Editing a minibinder against bacterial adenosylmethionine decarboxylase

The target is bacterial adenosylmethionine decarboxylase.

Target sequence: MREKCRVETRRRQVVVRHLAAKLMGCPPTLLNDPDAVSSVLDRVTEVVQMTFLERVSHRFSPQGVSVVYLLAESHIAVHTWPECGMVDIEIVTCNPESDVMAGLQEAMRLFSASECDHRVWVFTHDY

Starting binder: GPEEEFREFKRELMRELRAERDPSRKDRLARIIIQLIEGFRFLLQAEGAGVPSPENRAEFVAFYHRVAPAFLRILRERLAEARRESS

Backbone model:
Amino acid sequence: MREKCRVETRRRQVVVRHLAAKLMGCPPTLLNDPDAVSSVLDRVTEVVQMTFLERVSHRFSPQGVSVVYLLAESHIAVHTWPECGMVDIEIVTCNPESDVMAGLQEAMRLFSASECDHRVWVFTHDY
Amino acid sequence: GPEEEFREFKRELMRELRAERDPSRKDRLARIIIQLIEGFRFLLQAEGAGVPSPENRAEFVAFYHRVAPAFLRILRERLAEARRESS
Repeated sequence: MREKCRVETRRRQVVVRHLAAKLMGCPPTLLNDPDAVSSVLDRVTEVVQMTFLERVSHRFSPQGVSVVYLLAESHIAVHTWPECGMVDIEIVTCNPESDVMAGLQEAMRLFSASECDHRVWVFTHDY
Repeated sequence: GPEEEFREFKRELMRELRAERDPSRKDRLARIIIQLIEGFRFLLQAEGAGVPSPENRAEFVAFYHRVAPAFLRILRERLAEARRESS
């Protein structure tokens, strides 16, 4: 009896995980200070095990801060709305060791958020 | 603008990826390409969604126009590193 031949084709892949979250109930204390927001992102970057390369930040008139961390494994972005105690955060990583939910939890702790809405999704890129 | 630069850079990277035969360098090139794609998606989202108020729209767009060249510069540096490793 002839054994059935199996051909296995493997594709090389990069898996990218996205987390997007809206943090709510955040006291405004930190939300209008670009340096304070950056300090939070330093900690989140450490928690998600990503490598800092560069940051771009801006303080909006009359209030609100945006900070983007450009990382070797992709990026983290934050936008704040002090007037309603809200922070939008996005964590995007191709590092399989990155725990994006741990990163979200650290951001919630440091921004003192009382609740959040979030989504996590995955893109796979073949090459 | 940044959109055209993104597309041209992506085409350059895809040509180099298809030609690369060393598995380790191919993996590094692929990660640079993916980071470029994800970074550009982020910038397009900012222009189409999440814009705060009409008063802040121009500031918000200007902020993202500052992010794009920093992002592209970093990825070009990483490509240059990958090229040196393959020589």

Every structure and outcome here is a model's prediction, untested by experiment.

1. E59M and R73Q edit the binder's third helix, where Glu59 hydrogen-bonds to target His58 and Arg73 forms a salt bridge with target Glu54. This variant is predicted to bind much more weakly than the starting design. Met59 keeps only a contact with target Phe60, and Gln73 finds no steady partner. The lost polar links may matter, but neither edit can be blamed alone.

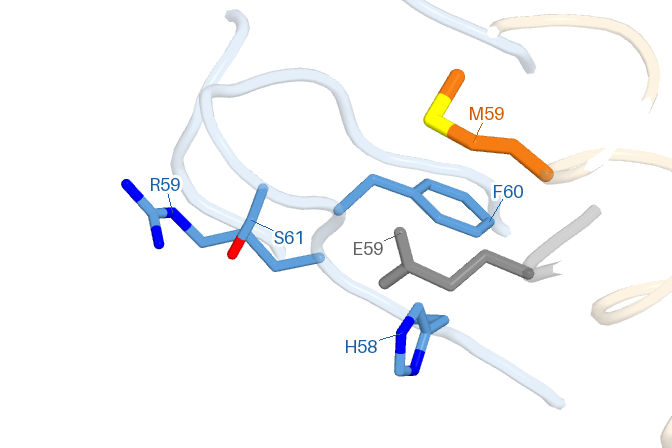
E59M near target His58, Phe60 and Ser61, with the old side chain gray, the new one orange and target residues blue. Here and below, any dashes link polar atoms that lie close in one sampled model; the text follows the consensus of the predictions, so the two can differ.

2. P23D and K26L alter the second helix, where Pro23 grazes target Arg12 and Lys26 rests on target Tyr127, while E59L replaces the partner of target His58. With these edits, binding is expected to weaken. Asp23 and Leu26 hardly reach the target, Leu59 cannot hydrogen-bond, and binder Asp27 loses its salt bridge to target Arg12. Both helices seem to loosen their hold.

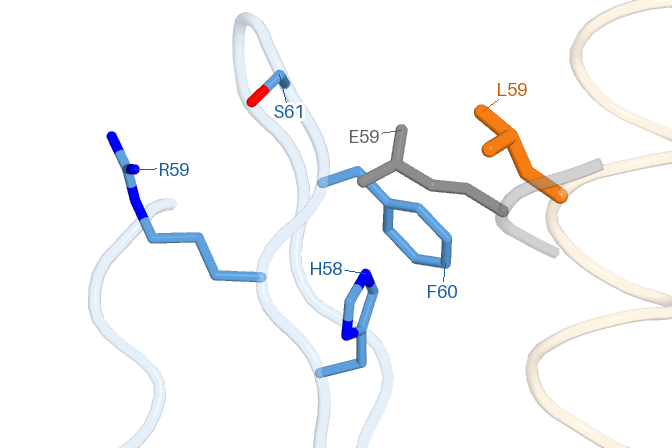
E59L beside target His58, Phe60 and Ser61.

3. D27I replaces the aspartate bonded to target Arg12 and Tyr127, E59D shortens the glutamate at target His58, and A70L enlarges an alanine skimming target Glu54, Val56 and Leu70. The predicted verdict is a greatly impaired binder. Ile27 still meets Tyr127 but makes no polar bonds, and Asp59 misses His58, so keeping the charge does not preserve that link. Leu70 of the binder adds little contact.

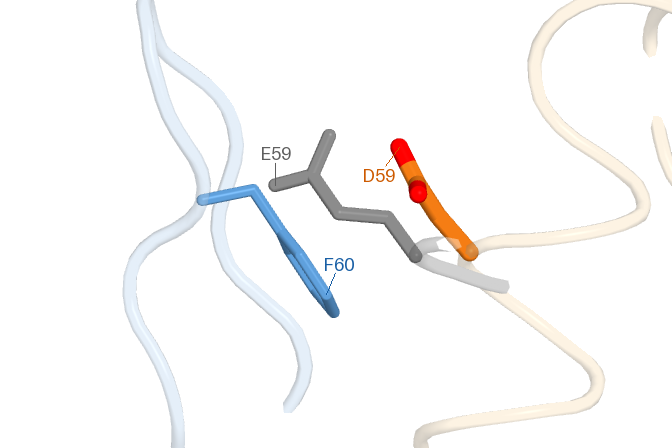
E59D by target Phe60, with the old binder laid onto the new pose.

4. Q35A, E38R and E47I all lie in the second helix. Gln35 touches target Ser74, Glu38 touches target Val16 and hydrogen-bonds to His18 and His125, and Glu47 has no steady contact. The variant is predicted to bind more strongly and becomes the current lead. Ala35 meets target Cys94 and bonds through its backbone to Ser74. Arg38 keeps the His125 bond and reaches target Phe123, while Ile47 stays unengaged. The helix may sit more snugly, though no single edit earns the credit.

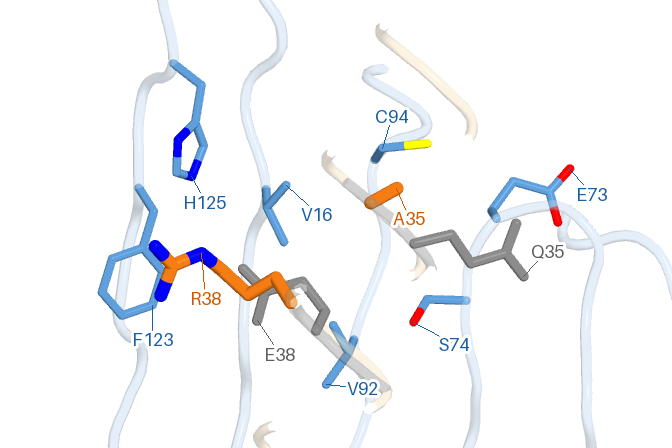
E38R and Q35A among target Val16, Ser74, Cys94, Phe123 and His125.

5. L36A trims a second-helix leucine lying against target Ser74, and N56Q lengthens a third-helix asparagine that brushes target Phe60 and Ser61. Binding is predicted to improve, so both edits join the current lead. Ala36 loses steady contact, but Gln56 lies against target Phe60 and hydrogen-bonds to the backbone of Ser61 and Gln63. The extra methylene plausibly brings its amide within reach of this loop, although trimming Leu36 could also contribute.

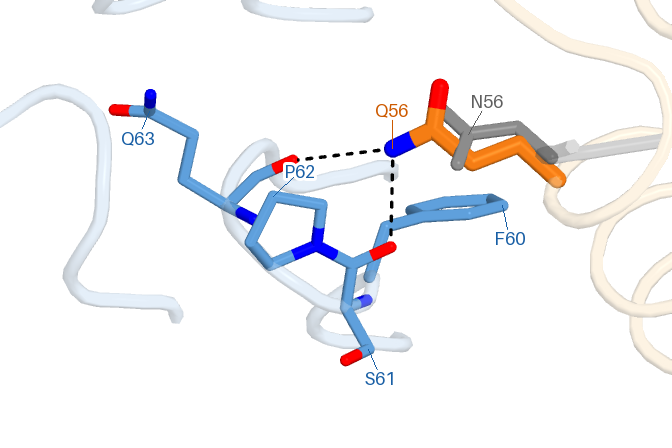
N56Q at the target loop from Phe60 to Gln63.

6. I34N changes a second-helix residue touching target Val14, His125 and Tyr127. F60Y adds a hydroxyl to the binder ring against target Phe60 and His79, and A70V enlarges the alanine near target Val56. The modelled result is a severely impaired binder. Asn34 loses Tyr127, Tyr60 keeps the same partners, and Val70 gains contact. A polar amide may suit the largely nonpolar patch at Val14 poorly.

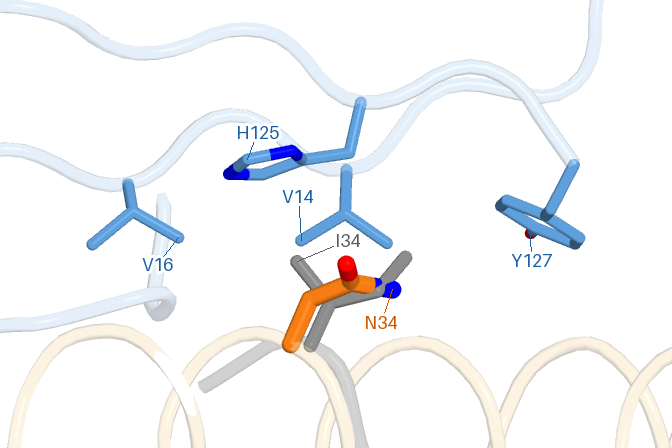
I34N beside target Val14, His125 and Tyr127.

7. D27L replaces the partner of target Arg12, R38K swaps the arginine bonded to target His125, and L43M changes a second-helix leucine against target Val68 and His75. This variant is a weaker predicted binder than the current lead. Leu27 and Lys38 stay in contact but lose their polar bonds, and Met43 leaves Val68. As with Ile27, a hydrocarbon side chain cannot pair with Arg12, a likely part of the cost.

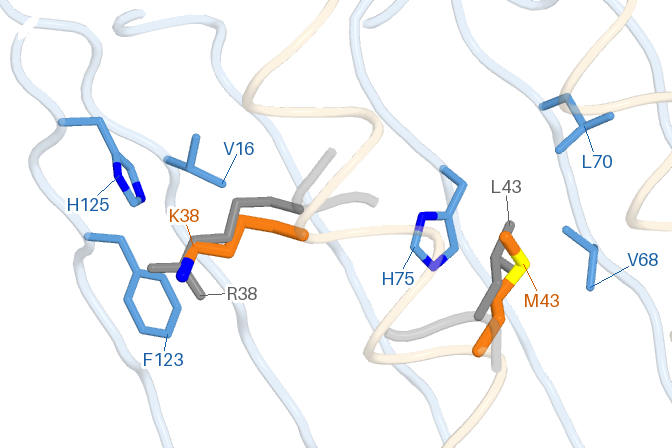
R38K and L43M near target Val16, Val68, His75 and His125.

8. E59R reverses the charge of a residue bonded to target His58 and the Ser61 backbone. F63Y modifies the third-helix ring spread over target Val56, Ser57, His58, Ser66 and Val68. If both are introduced, binding is expected to weaken. Arg59 turns toward target Thr80 and Trp81, Tyr63 shifts toward His79, and binder Gln56 loses its loop bonds. The new contacts apparently do not repay those given up.

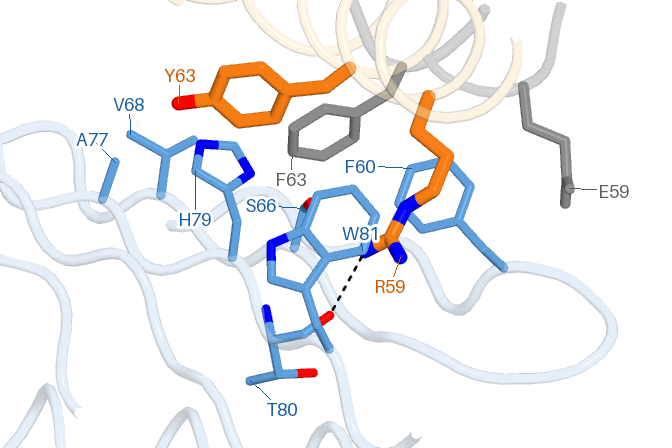
F63Y and E59R among target Phe60, Val68, His79, Thr80 and Trp81.

9. R38E restores the original glutamate opposite target Val16, Phe123 and His125, and I74V shortens a third-helix residue touching target Leu53, Glu54 and Leu70. The prediction is an equivalent binder, and the lead stays. Glu38 keeps the arginine's partners and hydrogen bond, while Val74 loses Leu70. Positive charge at position 38 therefore seems unnecessary.

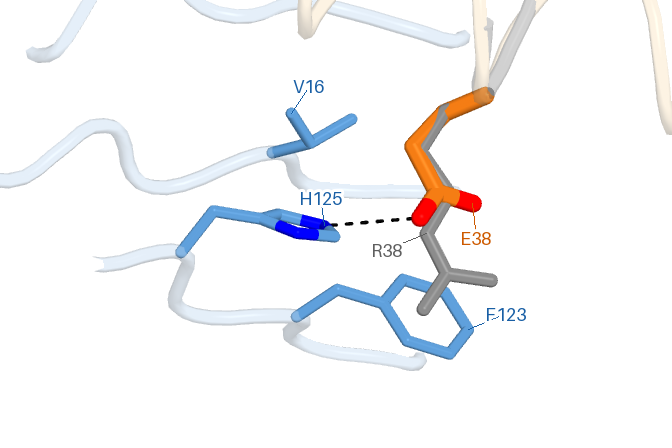
R38E against target Val16, Phe123 and His125.

10. E59N, R66Y and R78A replace third-helix residues that hydrogen-bond to the target: Glu59 to His58 and Ser61, Arg66 to the Ser57 backbone, and Arg78 to the Ala72 backbone. The variant is predicted to bind far more weakly than the current lead. Those bonds all vanish, Tyr66 only skims target Val56, and Ala78 disengages. Losing anchors along the helix probably adds up.

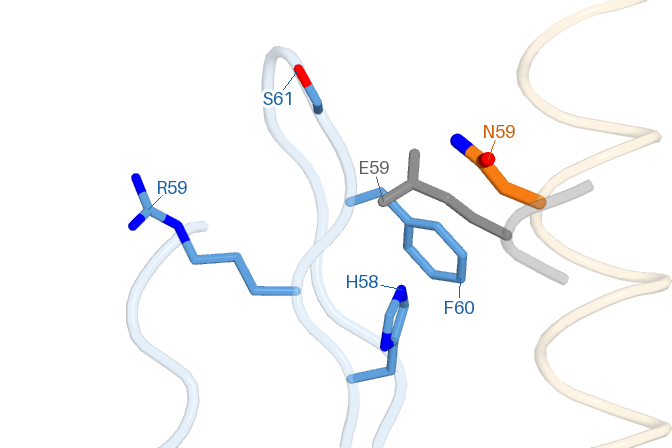
E59N near target His58, Phe60 and Ser61.

11. P23D changes the proline near target Arg12, G39Q adds a side chain where the second helix passes target Ser74, His75 and Val92, and F63D replaces the ring over target Val56 and Val68. Modelled binding weakens sharply. Asp23 pairs with Arg12 as binder Asp27 lets go, Gln39 bonds to the target backbone, and Asp63 holds only target His58. The new polar bonds probably cannot offset uncovering a hydrophobic surface.

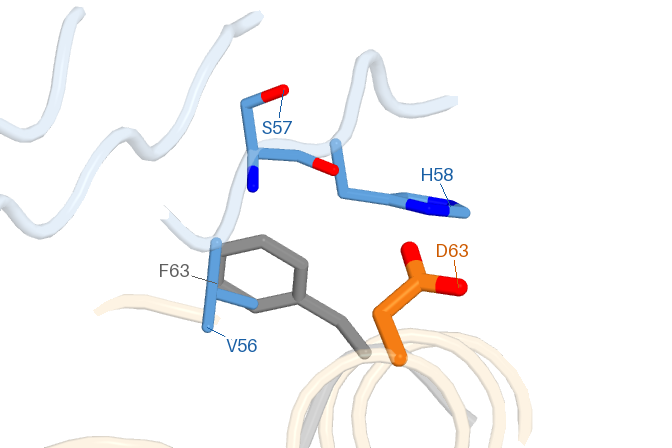
F63D by target Val56, Ser57 and His58, with the old binder superimposed on the new pose.

12. F42I replaces a second-helix ring touching target His18, Val92 and Phe123, and F63L replaces the ring over target Val56 and Val68. The computed verdict is an equivalent binder, leaving the lead unchanged. Ile42 trades Phe123 for target His75, and Leu63 makes only glancing contact. Nonpolar character may matter more than a ring at position 63, though the contacts do not explain so small a cost.

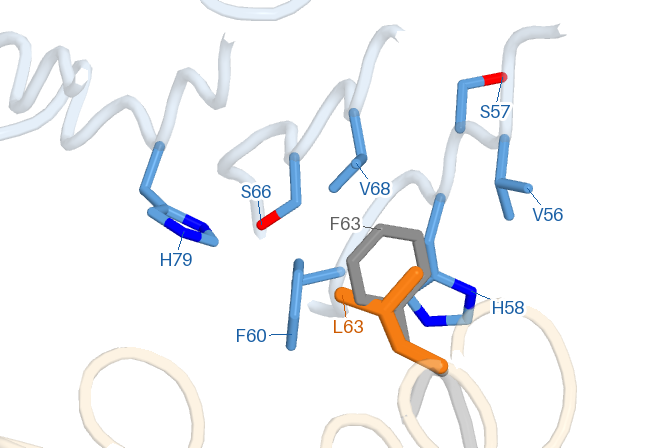
F63L near target Val56, His58, Phe60 and Ser66.

13. R38W, Q56R and R73H replace the binder residues bonded, respectively, to target His125, the loop around Ser61, and Glu54. This variant is predicted to bind about as well as the current lead, which stays. Trp38 still covers target Val16 and Phe123, Arg56 finds target Trp81 and the Thr80 backbone, and His73 disengages. Binder Asp27 gains a salt bridge to target Arg10. Either the Glu54 pairing is dispensable or these gains compensate.

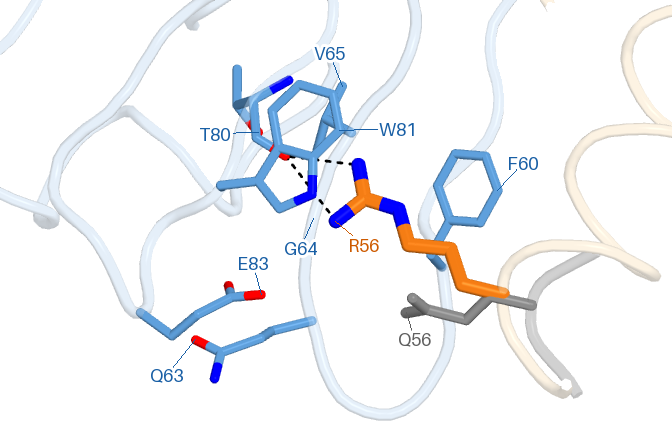
Q56R beside target Phe60, Thr80 and Trp81.

14. D27W and A30M enlarge residues facing target Tyr127, the first also paired with Arg12, and G39S enlarges the glycine near target His75. With these edits, predicted binding falls steeply. Trp27 touches Arg12 without a salt bridge, Met30 reaches target Val14 and His125, and Ser39 bonds to His75. Yet binder Ile34 and Arg38 lose contacts, suggesting that the added bulk displaces the helix.

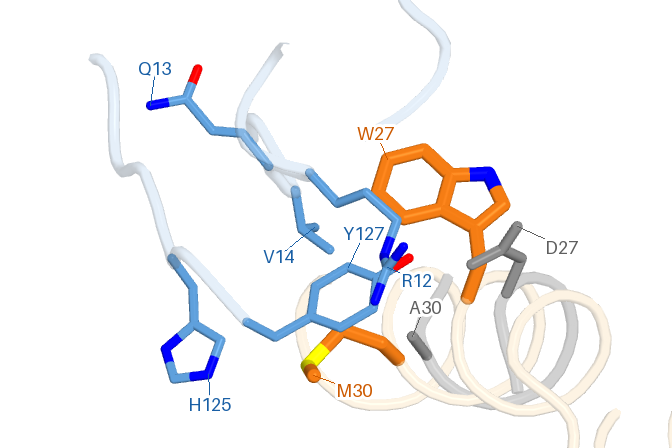
D27W and A30M near target Arg12, Val14, His125 and Tyr127.

15. R38T and F42Q change residues that both touch target Phe123, and E59H replaces the glutamate bonded to target His58 and Ser61. The prediction is again for equivalent binding, so the lead stands. Thr38 keeps the bond to target His125, Gln42 bonds to target His18, and His59 touches only target Phe60. Glu59 thus appears replaceable in this setting, perhaps because binder Phe60 and Phe63 gain contacts.

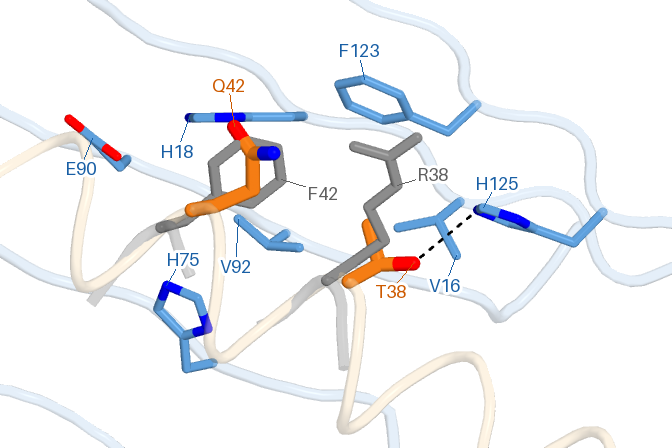
F42Q and R38T among target Val16, His18, Phe123 and His125.

16. D27E lengthens the partner of target Arg12, A30P changes the alanine against target Tyr127, and V67I enlarges a third-helix valine on target Val56 and Val68. The variant is a far weaker predicted binder. It cannot be placed reliably on the target, so its contacts are unknown. Proline lacks the backbone hydrogen that a helix needs, making A30P a plausible but unproven cause.

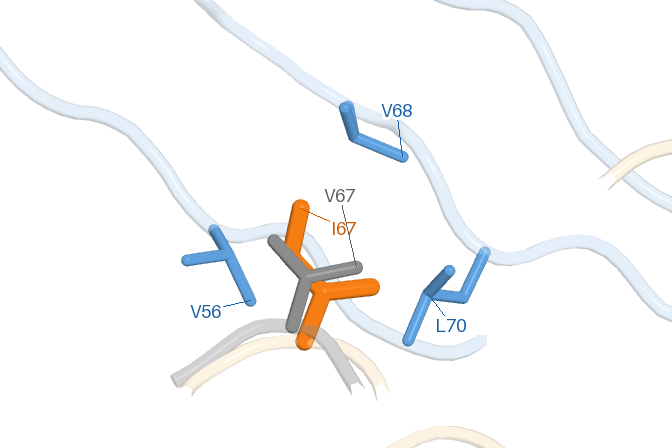
V67I with target Val56, Val68 and Leu70.

17. I34R changes the isoleucine on target Val14, His125 and Tyr127, L43V shortens the leucine on target Val68 and His75, and E59D shortens the partner of target His58. Binding is expected to weaken greatly. Arg34 loses Tyr127, Val43 disengages, and Asp59 forms no hydrogen bond. Like Asn34, Arg34 may be too polar for this patch, though the other edits could share the blame.

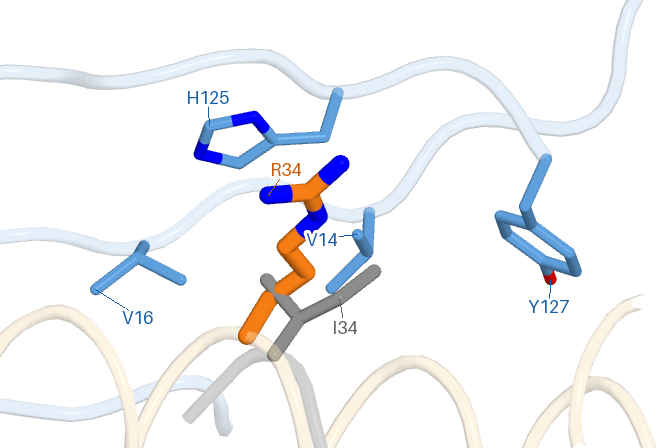
I34R near target Val14, His125 and Tyr127.

18. L17I changes a first-helix leucine grazing target Tyr127, R38F replaces the partner of target His125, and R73N replaces that of target Glu54. The predicted verdict is a much impaired binder. Ile17 settles against Tyr127, Phe38 loses His125, and Asn73 disengages. Trp38 and His73 gave up the same links at no net cost, so the contacts leave this drop unexplained.

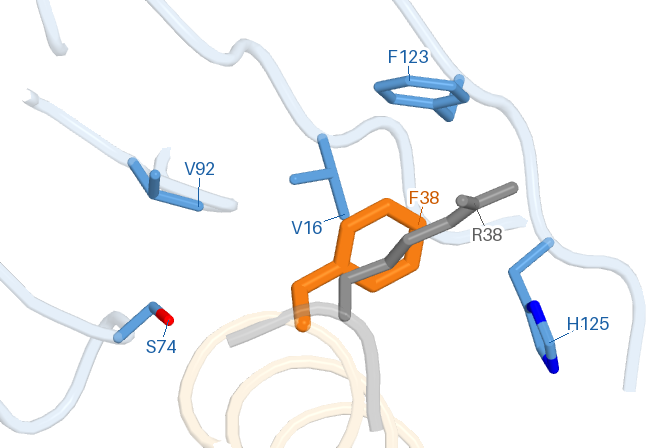
R38F beside target Val16, Phe123 and His125.

The best design is variant 5, carrying Q35A, L36A, E38R, E47I and N56Q. It has a confidently modelled interface and is predicted to bind far better than the starting design.

Final binder: GPEEEFREFKRELMRELRAERDPSRKDRLARIIIAAIRGFRFLLQAIGAGVPSPEQRAEFVAFYHRVAPAFLRILRERLAEARRESS

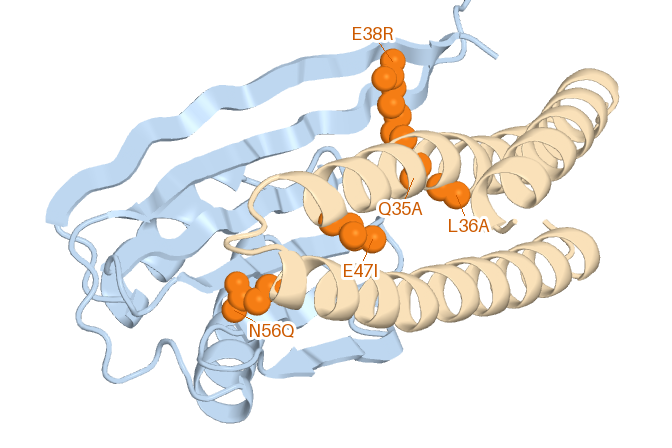
The final complex, with the target pale blue, the binder pale orange and the side chains that differ from the start as orange spheres.

The predictions favor two helices lying across the target's strands, with nonpolar contacts flanked by polar anchors. Because edits always come in groups, each preference is an inference. On the binder's second helix, they favor Asp27 for target Arg12 and Tyr127, hydrophobic Ile34 and Leu43, and small residues at 30, 35, 36 and 39. Position 38 tolerates arginine, glutamate, threonine or tryptophan in some combinations, and position 42 accepts isoleucine or glutamine.

On the third helix, they favor a long polar residue at 56 for the target's Phe60 loop, and nonpolar side chains at 60, 63, 67 and 74. Arg66 and Arg78, which bond to the target backbone, are worth keeping, as are Glu59 and Arg73, although histidine can stand in for either alongside other edits. The predictions disfavor removing Asp27, placing polar groups at 34 or 63, adding bulk at 39 or 70, putting proline within a binding helix, and stripping several polar anchors from the third helix at once.